Target, a DUF1828 domain-containing protein from Lactococcus garvieae: MEKMMSHFVFELPIVEYFTISGIDDEHLEEYIYSKVRVLKDEQGEYYLSSLTLSVPLKAVRVDTQIHQVSRDTAESVQFQSISSLNSNEIAFLVNNLFSIINKMICDTTKIICGERIGPDFLLEKIIE

Starting design, an 83-residue minibinder: MTLEEQAKFIVKNYPEYVEEYEKLLKEYEKASPEEKEEIKERMRRLLRKIYKKIDPDAQGFLVGRNPKAGLNFILKEYKKLKQ

Folding the sequences together gives this model.
């Protein structure tokens, strides 16, 4: 089998919102979810990955929602419209978003807090 | 669809999921630490069911370690309607 993950091409992420604020008692809970949708345009199918994250990180909390379009460039996959992404593909697309968010959080906290503060976890795999 | 719109949709069309969360929350508040982890997993499964109703075309959902924030937001909308 060929390497399936190398065939995804990512567009720049779209930030719906990205907020860092002071921590308070009502916002100490973690809230993280993501999803992947299959959509169509004139070029064919594409994937829209979305990540919503609200987490307390030491002295701040982060509330953010980010989206990213990706496309499958594999020329050998002719029936893409009839197949679903497998768990590994979903995790791959979402892990790319987690990497982007982690970098945004760490870069921003370095500036506003003087130290890089980020989530200590990467994406945990989800069993459906 | 915004989080507010998602919450209103669920409250209107699937109030039984919100009622299930209320029961889970009461169990969670009384639970031992070991029981709390099991109840959180039940909350995650509930939240995945909810997200699937909101977006049936989604391929999958990854839910964070503490599912209560999303469920609490929906519960707030539910309580507004029940007064």
């Amino acid at each position: 089998m060929e390497k399936m993950m190398s065939h995804f091409v990512f567009e720049l992420p779209i930030v719906e919102y990205f907020t860092i604020s002071g921590i308070d008692d009502e916002h100490l809970e973690e809230y993280i979810y993501s999803k992947v949708r299959v959509l169509k345009d004139e070029q064919g199918e594409y994937y829209l990955s979305s990540l919503t994250l609200s987490v307390p990180l030491k002295a701040v909390r982060v509330d953010t929602q980010i989206h990213q379009v990706s496309r499958d460039t594999a020329e050998s996959v002719q029936f893409q419209s009839i197949s679903s992404l497998n768990s590994n593909e979903i995790a791959f697309l979402v892990n790319n978003l987690f990497s982007i968010i982690n970098k945004m959080i760490c870069d921003t906290t370095k500036i506003i807090c003087g130290e890089r503060i980020g989530p200590d976890f990467l994406l945990e795999k989800i069993i459906e | 669809m915004t989080l507010e719109e998602q919450a209103k949709f669920i409250v209107k069309n699937y109030p039984e999921y919100v009622e299930e969360y209320e029961k889970l929350l009461k169990e969670y508040e009384k639970a031992s630490p070991e029981e709390k982890e099991e109840i959180k997993e039940r909350m995650r499964r509930l939240l995945r069911k909810i997200y699937k109703k909101i977006d049936p075309d989604a391929q999958g959902f990854l839910v964070g370690r503490n599912p209560k924030a999303g469920l609490n937001f929906i519960l707030k909308e539910y309580k507004k309607l029940k007064q």

The site centers on a target strand running from Y31 to V38, near a helix bearing I90 and V94. A binder loop lies along this strand, with residues 59, 62 and 64 making backbone hydrogen bonds to V36, S34 and I32. The binder's D55 forms salt bridges with the target's K35 and R37. Every structure and outcome here is computed rather than measured.

The first variant is L62->I, at a loop leucine that rests against the target's V94 and I126. Its predicted interface is about as good as the starting design's, which remains the current lead. Isoleucine keeps these contacts and the backbone bond and adds the target's L123, so the patch appears to accept either isomer.

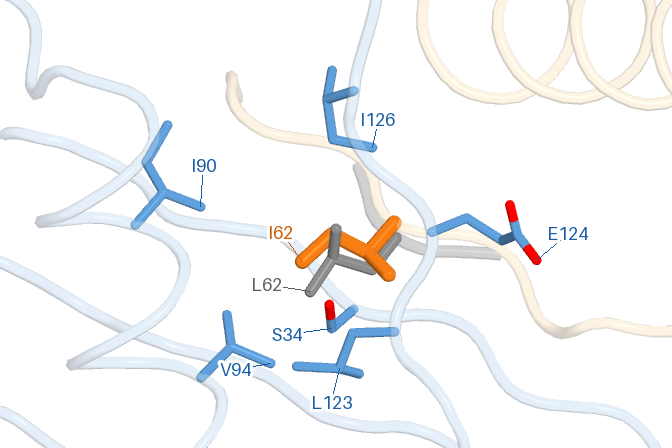
L62->I near the target's S34, V94, L123 and I126, with the old side chain gray, the new one orange and target residues blue. In every panel, a dashed line is a polar contact in that particular model; some don't hold up in repeat predictions, and the text doesn't count them.

A69->G removes a methyl group in the binder's fourth helix that grazes the target's E29, E30 and Y31. The complex is predicted to form more readily, and this variant becomes the current lead. Glycine grazes the same residues, while the binder's Q6 and Q59 gain hydrogen bonds to Y33 and the L85 backbone, and its R65 leaves E124. Removing bulk may let the helix settle more comfortably.

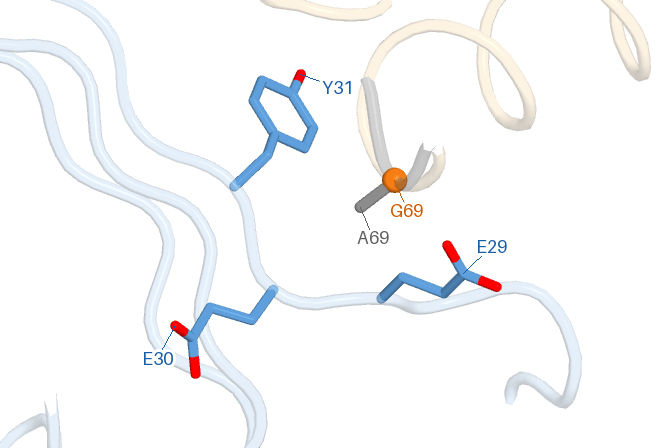
A69->G beside the target's E29, E30 and Y31, with the old binder laid onto the new pose.

R65->L replaces a loop arginine that now only brushes the target's L122 and I126. The variant shows far poorer predicted binding, and no reliable pose emerges. Such light contacts do not explain the loss, though the arginine's charge may matter near this acidic part of the target.

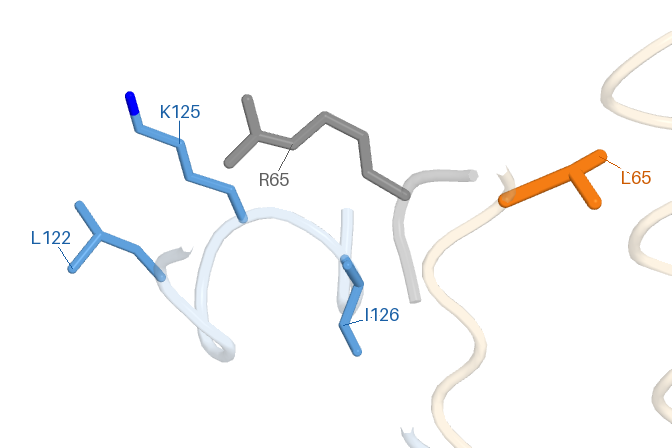
R65->L near the target's L122, K125 and I126, with the variant laid onto the earlier design's pose.

G69->K puts a long, charged side chain where glycine skims the target's E29 to Y31. The modelled interaction is much weaker than the current lead's, and the binder's placement becomes uncertain. Despite the nearby glutamates, the order of glycine, alanine and lysine suggests that space matters more here than charge.

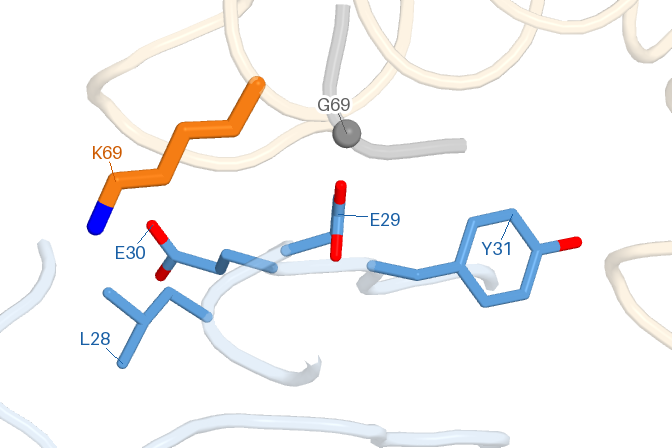
G69->K beside the target's L28, E29, E30 and Y31.

L3->F + K76->D changes a first-helix leucine that lies against the target's Y31 and T52, and a fourth-helix lysine that touches its H27. The prediction is poorer binding, without a dependable pose. The ring may crowd its neighbors, or aspartate may be repelled by the acidic residues around H27; the two effects cannot be separated.

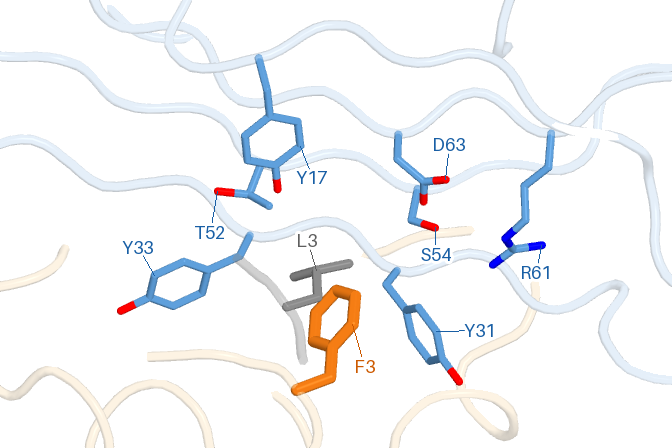
L3->F near the target's Y17, Y31, Y33 and T52.

F73->S + K76->T alters the same lysine next to the target's H27, along with a fourth-helix phenylalanine that has no steady target contact. In the model, association deteriorates sharply and no clear pose is found. Both new residues are small, polar and less favorable to helices, so either might unsettle this part of the binder.

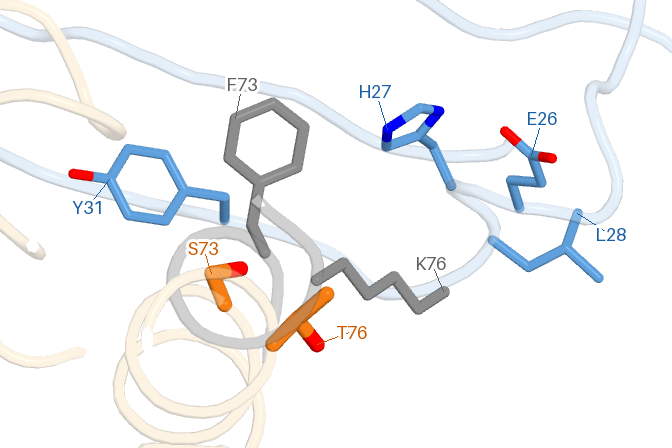
F73->S + K76->T near the target's E26, H27, L28 and Y31.

D55->V + F61->L replaces the aspartate paired with the target's K35 and R37, and a loop phenylalanine that leans on K35. The predicted interface is far worse than the current lead's, and the binder cannot be placed with confidence. Valine cannot form salt bridges, which is a plausible cause, although losing the ring may also contribute.

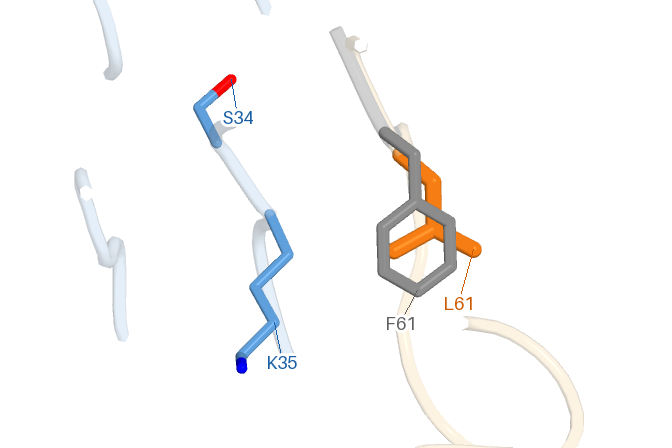
F61->L beside the target's S34 and K35.

G64->L adds a side chain to the loop glycine whose backbone bonds to the target's I32. The complex is expected to form less readily. Leucine packs against I32 and F121, but the backbone bond disappears, as does the binder's Q59 bond to L85. New contacts from the binder's first two residues do not compensate. Glycine probably permits the close approach that strand pairing needs.

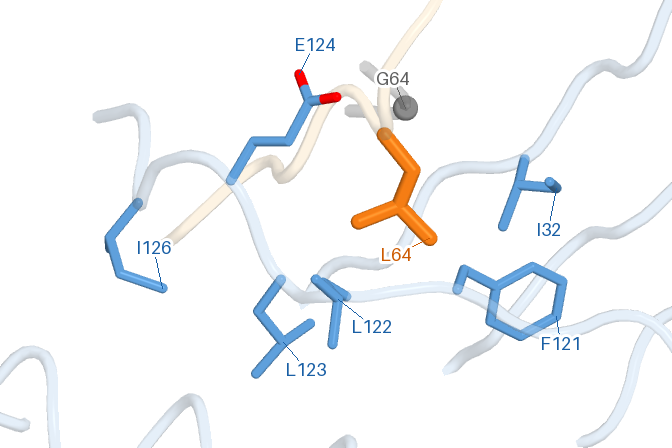
G64->L among the target's I32, F121, L123 and I126.

M1->R + L62->A changes the binder's first residue, which has no lasting target contact, and the leucine now nestled among the target's I90, V94, I126 and I127. This variant shows poorer computed binding. R1 also stays clear of the target, while A62 retains only the backbone bond to S34. Elsewhere the binder gains a salt bridge to R37 and packing on Y33, but loses hydrogen bonds to Y33 and E29. The vacated hydrophobic patch is the likelier cause, though neither substitution is tested alone.

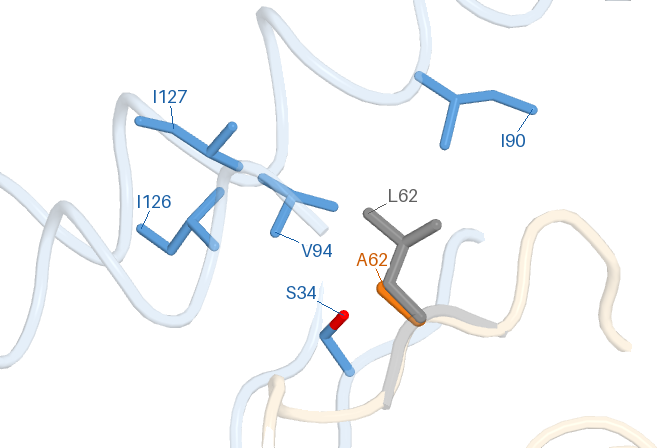
L62->A with the target's S34, I90, V94, I126 and I127.

A58->E + G70->I enlarges a loop alanine that rests on the target's K35 and a fourth-helix glycine that just reaches its Y31. The predicted interaction is much weaker than the current lead's, with no trustworthy pose. Glutamate might seem suited to K35, but either larger side chain could obstruct a close fit.

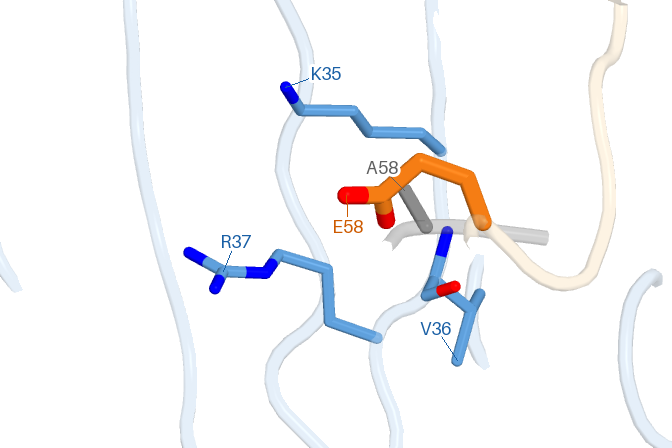
A58->E beside the target's K35, V36 and R37.

N72->H replaces a fourth-helix asparagine that hydrogen-bonds to the target's E29. The forecast is far poorer binding, and the pose is left undetermined. Histidine can also donate a hydrogen bond, but its bulkier ring may not match the required geometry.

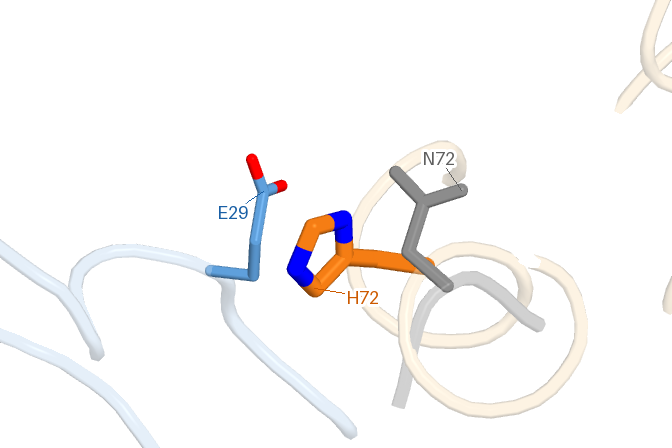
N72->H beside the target's E29.

Q59->F changes a loop glutamine that pairs its backbone with the target's V36, bonds to the backbones of S83 and L85, and touches S84. Modelled association improves, making this the current lead. Phenylalanine keeps the backbone pairing and packs among the target's V36, R37, V38, Y47, L85 and I90, while the binder's D57 gains a salt bridge to R37. Filling this largely hydrophobic pocket seems to outweigh the two hydrogen bonds given up.

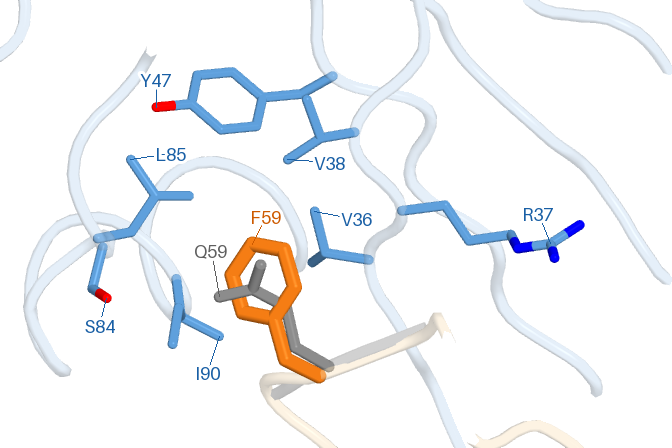
Q59->F among the target's V36, R37, V38, Y47, L85 and I90.

L62->K + F73->M replaces the leucine against the target's I90, V94 and I126, and the phenylalanine that still lacks a steady target contact. The predicted interface is better, and this variant takes over as the current lead. K62 keeps the backbone bond to S34 and lies along the target's I90, A91, I127 and E128, while M73 packs on Y31. The binder's V63 and R65 gain backbone bonds to E128 and I126, although its D57 salt bridge is lost. Lysine's hydrocarbon stem may supply packing as leucine and isoleucine do, with its charge suiting the acidic C-terminus. Neither substitution can be credited alone.

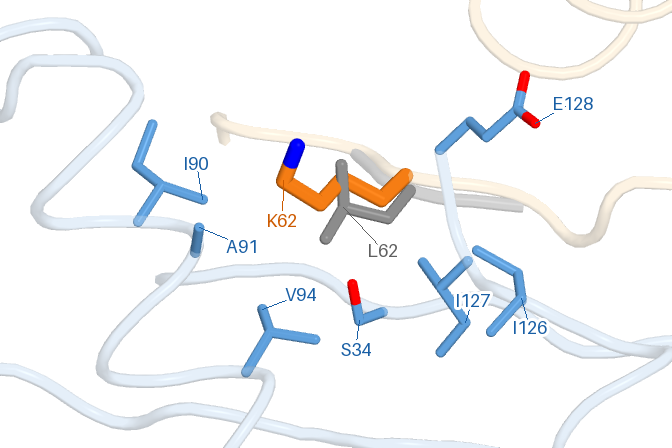
L62->K with the target's S34, I90, A91, I127 and E128.

F59->Q restores glutamine where the ring occupies the pocket around the target's V38, Y47 and I90. The complex is predicted to form less readily, so the current lead keeps F59. Glutamine recovers its bonds to the S83 and L85 backbones but gives up the packing, and added contacts from the binder's Y51 and R65 do not make up for it. This supports the value of the ring in a second background.

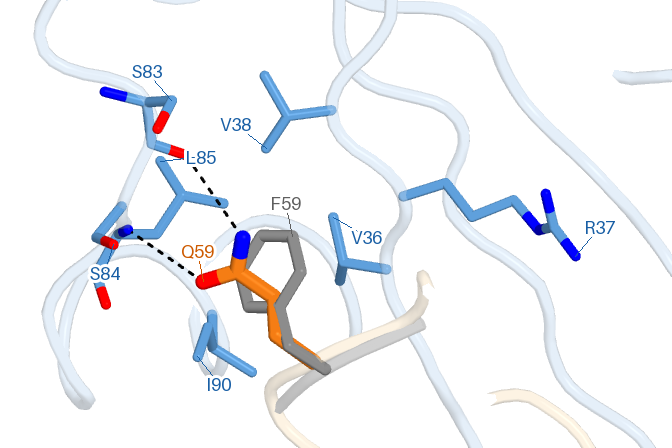
F59->Q near the target's V36, V38, S83, L85 and I90.

Q6->D changes a first-helix glutamine that now makes only slight contact with the target's Y33. Predicted binding is essentially unchanged, and the substitution is not carried forward. Aspartate makes no steady contact, suggesting that this position contributes little.

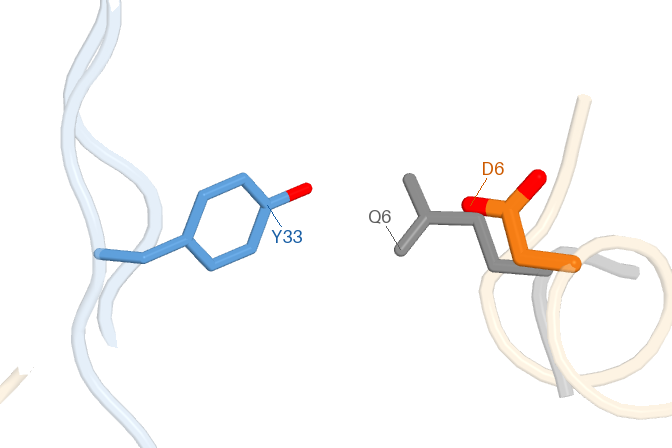
Q6->D near the target's Y33.

L3->P replaces the leucine resting on the target's Y31. The modelled interaction roughly matches that of the current lead, which stays as it is. Proline still packs on Y31, and the binder's R65 picks up contact with K125. Proline is often tolerated in a helix's first turn, and a compact nonpolar side chain seems sufficient here.

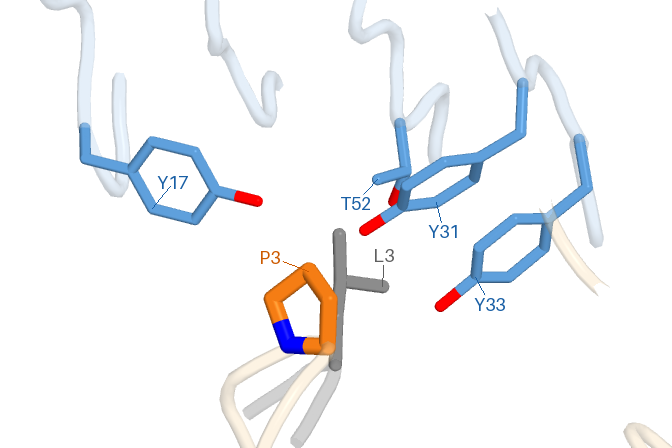
L3->P near the target's Y17, Y31, Y33 and T52.

The best design overall carries Q59->F + L62->K + A69->G + F73->M. It has a confidently modelled interface and far better predicted binding than the starting design.

Final design: MTLEEQAKFIVKNYPEYVEEYEKLLKEYEKASPEEKEEIKERMRRLLRKIYKKIDPDAFGFKVGRNPKGGLNMILKEYKKLKQ

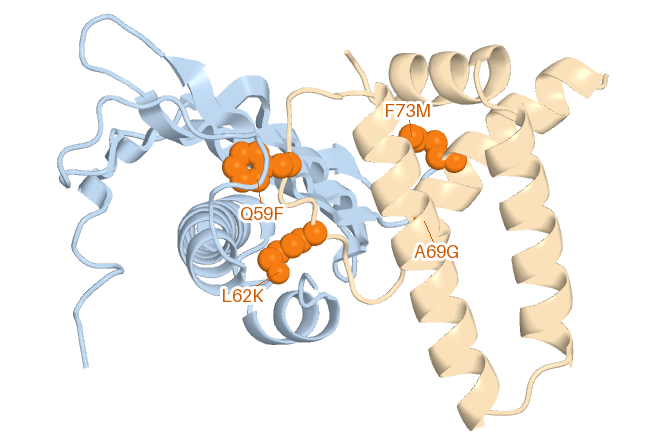
The final complex, with the target pale blue, the binder pale orange and side chains that differ from the start as orange spheres.

The predictions favor a binder loop that pairs with the target's strand through positions 59, 62 and 64, and with its C-terminal tail through 63 and 65. They favor an aromatic ring at 59 for the pocket around V38, Y47 and I90, a side chain with substantial hydrocarbon at 62, and glycine at 64 and 69. Arginine at 65 and asparagine at 72 are best retained. Evidence from paired substitutions, which is less certain, supports lysine at 62 with methionine at 73, and keeping the binder's D55 and F61 against the target's K35. Positions 3 and 6 allow some variation. The main things to avoid are added bulk where the binder approaches the target's E29 to I32, and new side-chain contacts that come at the cost of backbone pairing.